Interviewer: The target is an MPN domain-containing protein from Deinococcus, possibly just one domain of it: MILRIPEVLWKELWSHAFRDAPRECVGLLAGNGNLVQAVYPLINVAHDPTRQYFADPQRLVRAMKVMQSEGMELLGIYHSHPNGPSVPSMTDVRNAEYDVPYLILNLRDAEVGAYLLPSKEQVDVQVA

The starting design is a 63-residue minibinder: QEVDLSNPDEMVEAVKGLLDTNLRRTIGSARLIIRALKEKGGRWREASERLKELLPEYERIAQ

Structure prediction before any mutation:
């Protein structure tokens, strides 16, 4: 599986992640086929947001409705690890509810990994 | 295209609409929303319970 992300949207992901640090950020990737066409930043409302993420339900519903009205589908979900690796934690795996790639941005080392969860199958990300 | 999502009744209808339009792509979001609304309490917890009652039928269809 390959997920294609335009460079401008790729920069938006990192901008969001750095802006929210040391809190984990969370957001959605939308588009058609395997091409991301929009980024939907969400708000992390987890109890311990420096170590966990949990999307605000109002922002999540709004993003999903806009996505549908624009003729797009959910293609991925992203979150950041301000001081952790670009691999899914046990909590990430346990809490996974989506069958689209999870992108994990490691801010310290500027690395990203993408995975299907819970299997941890790696997904290839192409920035264009 | 904004709905008043500060209204629990509108939240329930919005989530139902998502599930009805594209079940496979929205069922994960619905599960997360149900958990989040339960934590908010009050009328949001009631909205969460209403969605939780609907979810099993959607899950059966999504299989």
């Amino acid at each position: 599986m390959i997920l294609r992300i335009p460079e401008v949207l790729w920069k938006e992901l990192w901008s969001h992640a750095f802006r929210d640090a040391p809190r984990e950020c969370v957001g959605l990737l939308a588009g058609n086929g395997n091409l991301v066409q929009a980024v939907y930043p969400l708000i992390n409302v987890a109890h311990d947001p420096t170590r966990q993420y949990f999307a605000d339900p109002q922002r999540l519903v709004r993003a999903m409705k806009v996505m549908q009205s624009e003729g797009m589908e959910l293609l991925g979900i992203y979150h950041s690890h301000p001081n952790g690796p670009s691999v899914p934690s046990m909590t990430d795996v346990r809490n996974a509810e989506y069958d689209v790639p999870y992108l994990i941005l490691n801010l310290r080392d500027a690395e990203v990994g993408a995975y299907l969860l819970p299997s941890k199958e790696q997904v290839d990300v192409q920035v264009a | 295209q904004e709905v008043d999502l500060s209204n629990p009744d509108e939240m329930v209808e919005a989530v139902k609409g998502l599930l009805d339009t594209n079940l496979r792509r929205t069922i994960g979001s619905a599960r997360l929303i149900i958990r989040a609304l339960k934590e908010k309490g009050g009328r949001w917890r009631e909205a969460s319970e209403r969605l939780k009652e609907l979810l099993p039928e959607y899950e059966r269809i999504a299989q």

Where do they meet?

Designer: Along a target helix bearing P57, Q58, L60, V61, R62, M64, K65 and Q68, and on loops bearing F54, E97, Y98 and D99. The binder uses its N-terminal loop and first two helices. Every structure and effect on binding here is computed, not measured.

Interviewer: Are the substitutions A14V, N22P and A36V, together, bad news for binding?

Designer: Yes, the prediction is worse, and the variant has no reliable pose. The binder's A36 originally sits against the target's F54 and P57, where valine may be too bulky, but the other substitutions could equally be responsible. The starting design remains the parent sequence.

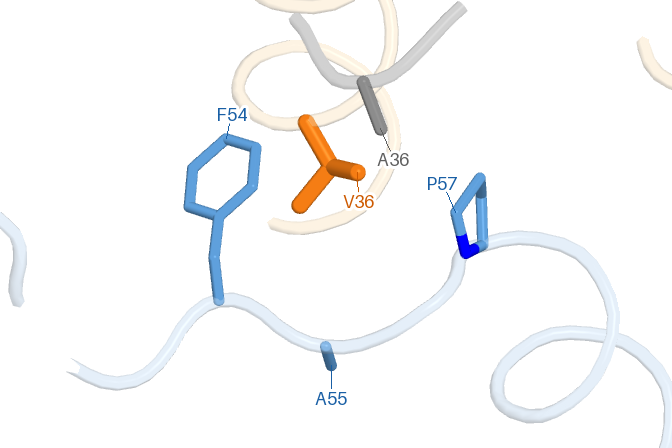
A36V near the target's F54 and P57, with the old side chain gray, the new one orange and target residues blue. In every panel, a dashed line is a polar contact in that particular model; some don't hold up in repeat predictions, and the text doesn't count them.

Interviewer: Comment on whether R31E favours or disfavours binding.

Designer: It strongly disfavours predicted binding, leaving the placement uncertain. R31, in the binder's second helix, forms a salt bridge with the target's E97. Glutamate presumably turns that attraction into repulsion, and it is dropped.

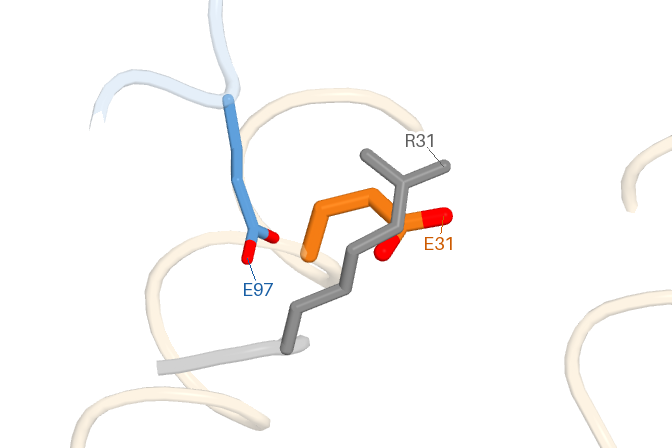
R31E beside the target's E97.

Interviewer: Would L18V, N22Y and L37V make the binder worse or better?

Designer: Far worse in the prediction, with no dependable pose, so none stays. The binder's L18 rests on the target's M64, K65 and Q68, and L37 on P57. Valines may fall short of those surfaces, though I can't separate them from the tyrosine in the loop.

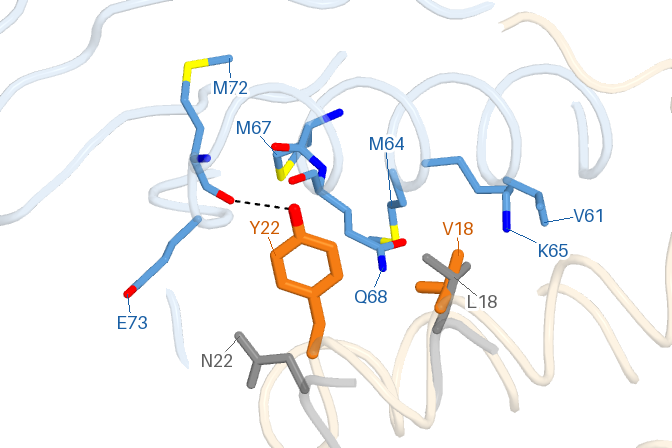
L18V and N22Y near the target's M64, K65, Q68 and E73.

Interviewer: Would you expect L18F alone to loosen the hold?

Designer: Yes, the modelled hold loosens. In the binder's first helix, phenylalanine keeps the target's M64 and K65 but trades Q68 for V61, and the binder's T21 also loses Q68. The rigid ring seems to fit less well, so leucine stays.

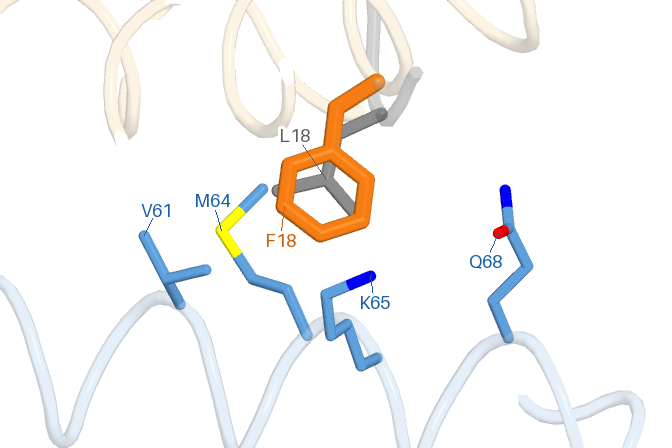
L18F among the target's V61, M64, K65 and Q68.

Interviewer: Is L18N bad news?

Designer: Yes, predicted binding is far worse, and no trustworthy pose emerges. Asparagine is near leucine's size but polar, probably a poor match for the target's M64 and the hydrocarbon stem of K65. The parent sequence stands.

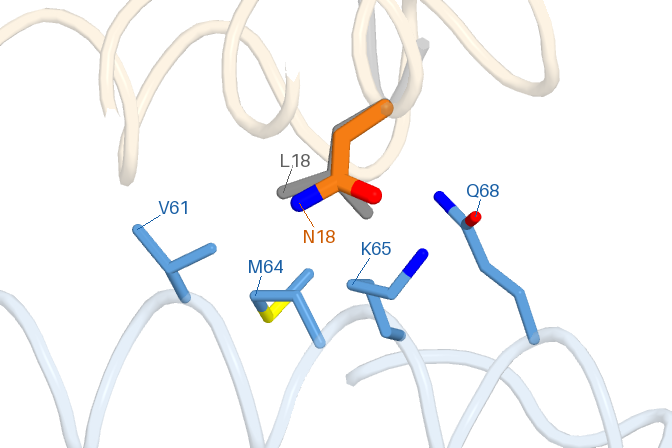
L18N with the target's V61, M64, K65 and Q68.

Interviewer: Do T26M, S29A and I33V favour or disfavour binding?

Designer: They favour predicted binding, and this variant becomes the parent sequence. All lie in the binder's second helix. M26 extends from the target's M64 to M67 and Q68. A29 gives up serine's contacts with L60 and Y98, including a hydrogen bond to Y98, and settles on M64. V33 keeps L60 and V61 but leaves P57, which the binder's M11 picks up. Nonpolar packing may outweigh the lost bond, but no substitution earns the credit alone.

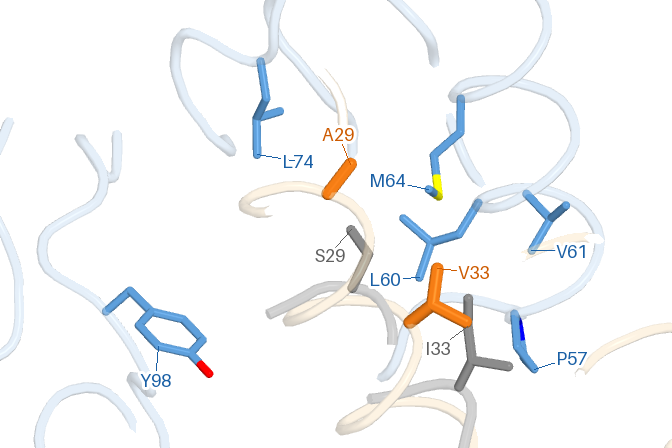
I33V and S29A near the target's P57, L60, V61, M64 and Y98.

Interviewer: Would L32V be worse or better?

Designer: Better, by prediction, and it is carried forward. In the parent sequence, the binder's L32 lies against the target's L74. Valine instead meets L60, E97 and Y98, while the binder's A29 regains Y98 and R31 regains E97. The shorter side chain may let the second helix settle against that loop.

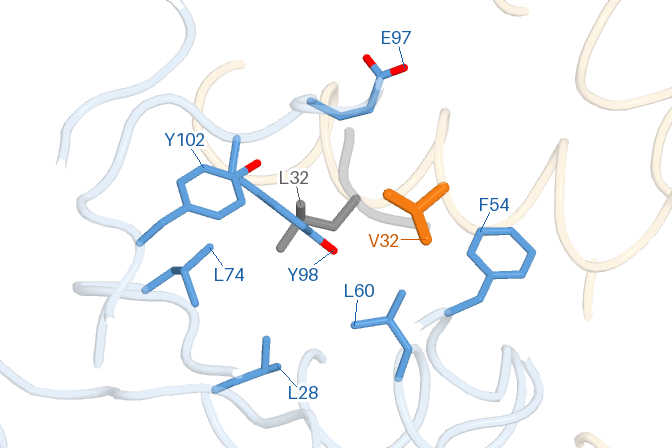
L32V among the target's L60, L74, E97 and Y98.

Interviewer: Would you expect L5W to loosen the hold?

Designer: Yes, it is predicted to loosen, so it is set aside. In the binder's N-terminal loop, tryptophan retains the backbone hydrogen bond to the target's Q58 and the packing on V61 and R62, and adds K65. However, the binder's M11 loses P57, so the large ring may displace its neighbours.

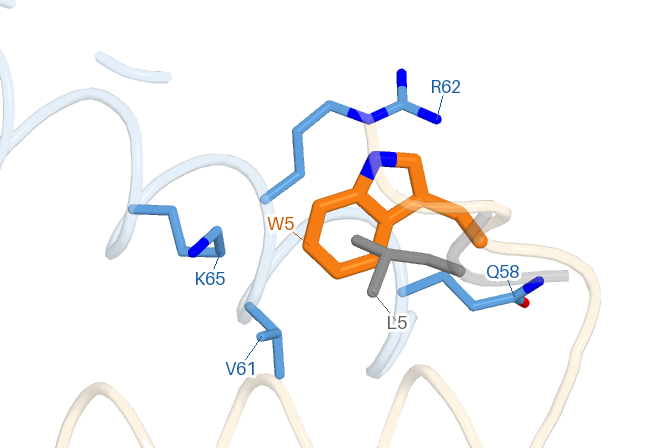
L5W beside the target's Q58, V61, R62 and K65.

Interviewer: Are L18I and R31Q bad news?

Designer: Yes, computed binding is far worse, and both are dropped. The contacts don't explain it: I18 keeps the target's M64 and K65 and adds Q68, including a backbone hydrogen bond, while Q31 touches E97 and Y98. Isoleucine's branching or the lost positive charge near E97 could be the cost.

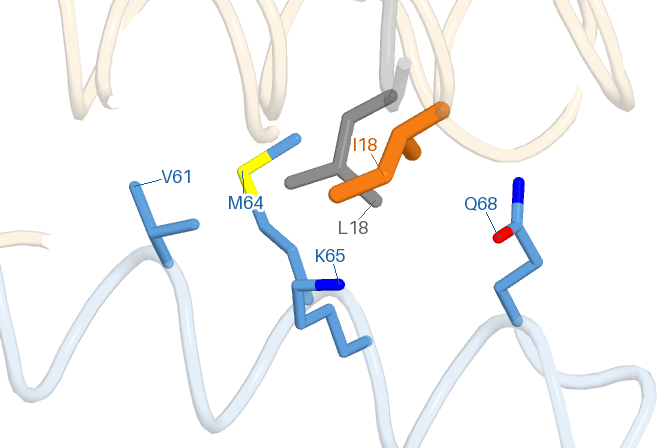
L18I with the target's V61, M64, K65 and Q68.

Interviewer: Comment on whether L18D, N22D and M26L favour binding.

Designer: They strongly disfavour it in the prediction, with no reliable pose, and none is kept. The binder's L18 and M26 both cover the target's M64, while N22 has no stable partner. Aspartate against that nonpolar surface is a plausible culprit, but it isn't isolated.

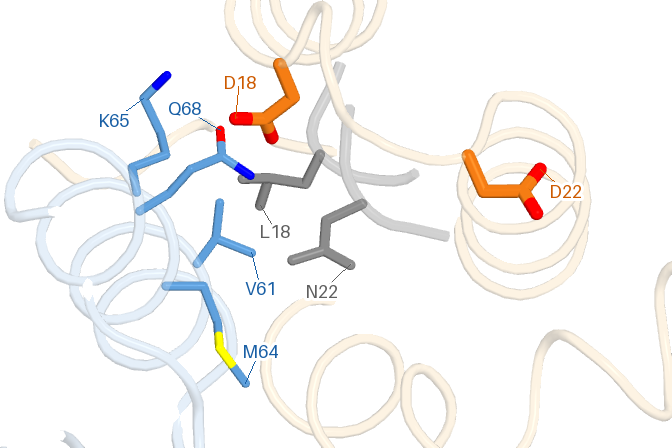
L18D and N22D, laid onto the earlier design's pose, near the target's V61, M64, K65 and Q68.

Interviewer: Would L18M, N22T and R25A be worse or better?

Designer: Far worse, as modelled, so the parent sequence stands. M18 trades the target's K65 for V61, and T22 still has no stable partner. A25 exchanges a salt bridge with the target's E73 for packing on L74, and the binder's V33 loses L60 and V61. This variant alone can't assign the blame.

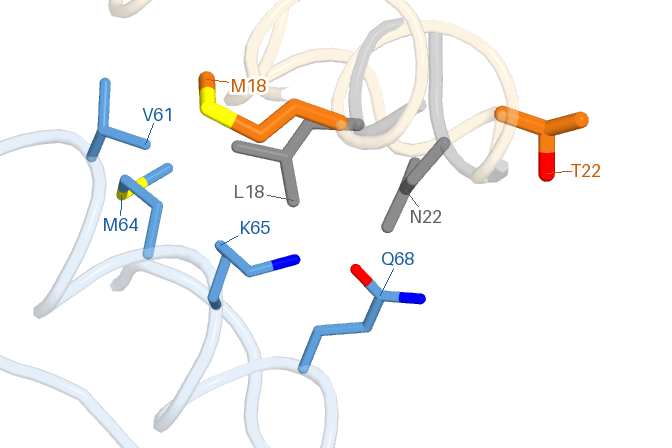
L18M and N22T near the target's V61, M64, K65 and Q68.

Interviewer: Would you expect G28A to loosen the hold?

Designer: No, the predicted hold is about the same, and glycine stays. Alanine, in the binder's second helix, sits against the target's E97 and Y98, which glycine only grazes. But the binder's A29 loses Y98, perhaps cancelling the gain.

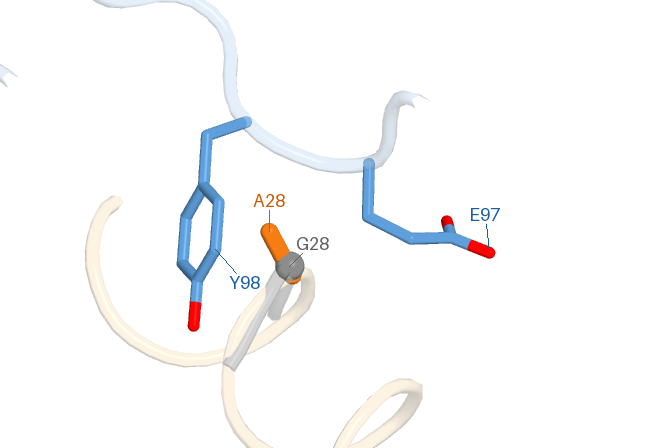
G28A beside the target's E97 and Y98.

Interviewer: Is R25A on its own bad news?

Designer: No, the prediction improves, and it joins the parent sequence. The salt bridge with the target's E73 goes, and alanine only brushes M64 and L74. The binder's A29 gains L60 and V32 gains F54, although V33 loses L60 and V61. Removing a long side chain may let the helix reseat. It also suggests that L18M or N22T caused the earlier decline.

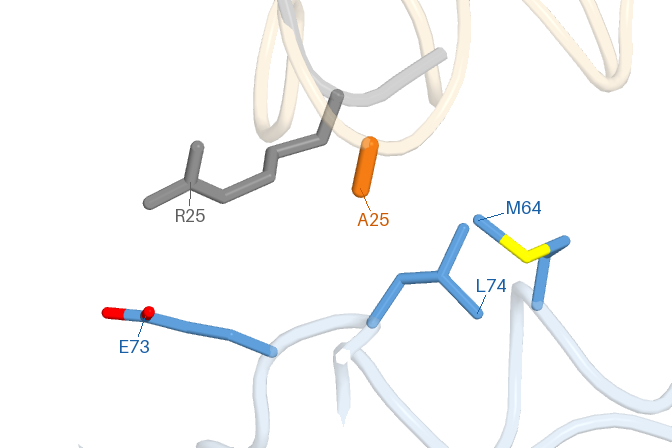
R25A near the target's M64, E73 and L74.

Interviewer: Does L23P favour or disfavour binding?

Designer: Neither, with the prediction about level, and it isn't adopted. Position 23 is in a binder loop, where neither residue keeps in touch with the target. The binder's V15 gains the target's V61, and T21 regains Q68, to no evident benefit.

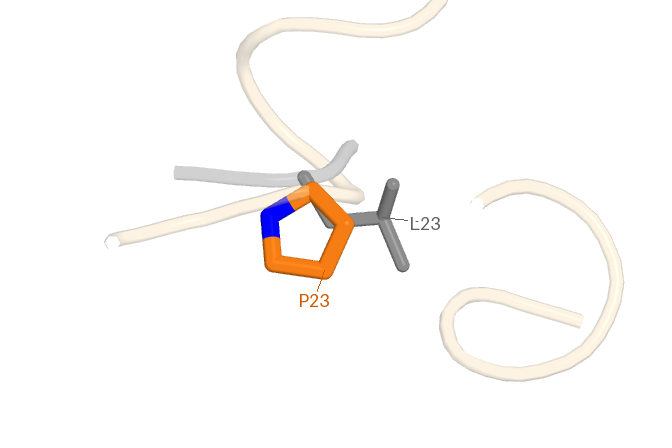
L23P, with no target residue close enough to be drawn.

Interviewer: Would V3P with G28A be worse or better?

Designer: Better in the prediction, and both are carried forward. P3 keeps the target's K65 and adds a backbone hydrogen bond to R62, which also forms a salt bridge with the binder's E2. A28 again meets E97 and Y98. Proline may stiffen the N-terminal loop in a useful shape. G28A alone was neutral, which points towards V3P, but that was in a different parent sequence.

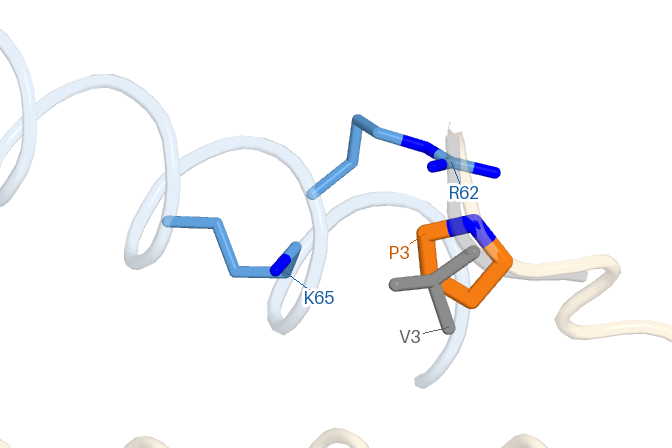
V3P beside the target's R62 and K65.

Interviewer: Would you expect E2L to loosen the hold?

Designer: Yes, the computed hold loosens, so glutamate stays. Leucine touches the target's R62 but cannot form the salt bridge, and the binder's P3 loses its hydrogen bond there. L5 regains its backbone bond to the target's Q58, apparently too little to compensate.

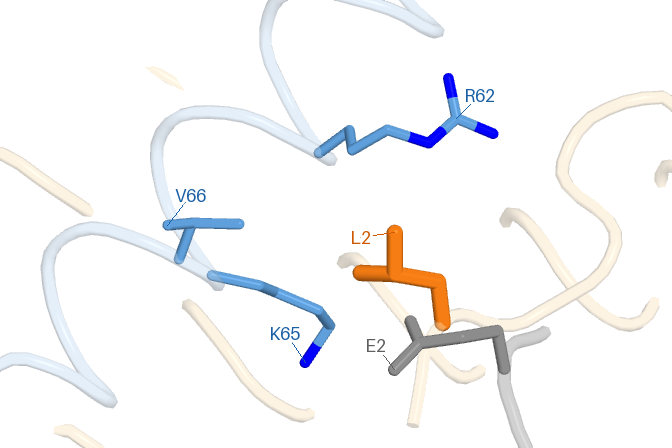
E2L near the target's R62, K65 and V66.

Interviewer: Is R35K bad news?

Designer: No, predicted binding is about the same, and arginine stays. In the binder's second helix, lysine also lies against the target's F54 and forms a salt bridge with E97. Either long, positive side chain seems to serve.

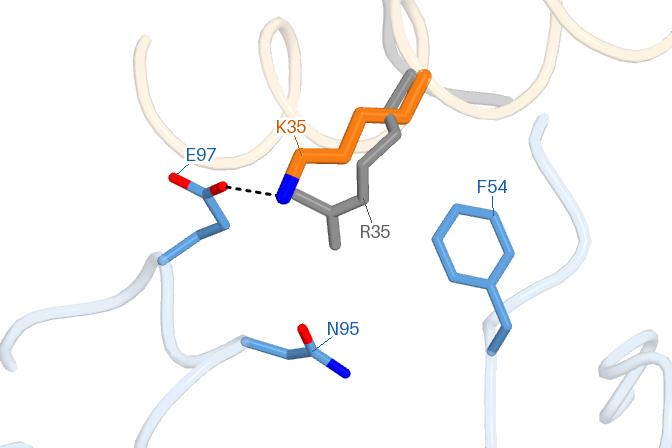
R35K with the target's F54, N95 and E97.

Interviewer: Which design comes out best overall?

Designer: The one carrying V3P, R25A, T26M, G28A, S29A, L32V and I33V. It has a confidently modelled interface and is predicted to bind far better than the start.

Its sequence is: QEPDLSNPDEMVEAVKGLLDTNLRAMIAAARVVIRALKEKGGRWREASERLKELLPEYERIAQ

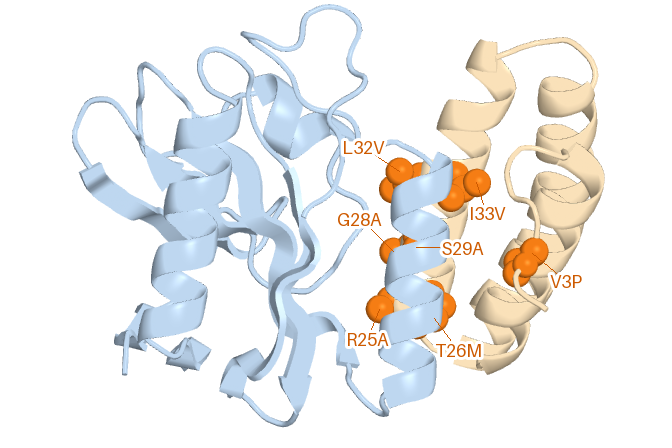
The final complex, with the target pale blue, the binder pale orange and side chains that differ from the start as orange spheres.

Interviewer: What does this target want from a binder?

Designer: The predictions favour nonpolar cover along the target's helix from P57 to K65, supplied by the binder's L5, M11, L18, M26 and L37. Leucine looks especially suitable at 18: every variant replacing it fares worse, though only phenylalanine and asparagine appear alone.

On the binder's second helix, they favour compact side chains. A25, A28, A29, V32, V33 and A36 fit against a surface that includes the target's F54, P57, L60, L74 and Y98.

Around that core, they favour complementary charges: the binder's E2 for the target's R62, alongside P3, and R31 and a positive residue at 35 near the target's E97. The binder's R24 also pairs with the target's D99, though no variant tests it.

They argue against aromatic bulk at binder positions 5 and 18, a polar residue at 18, a negative charge at 31 and losing the charge at 2. Extra contacts don't guarantee a better prediction, and a salt bridge can be worth giving up, as at position 25.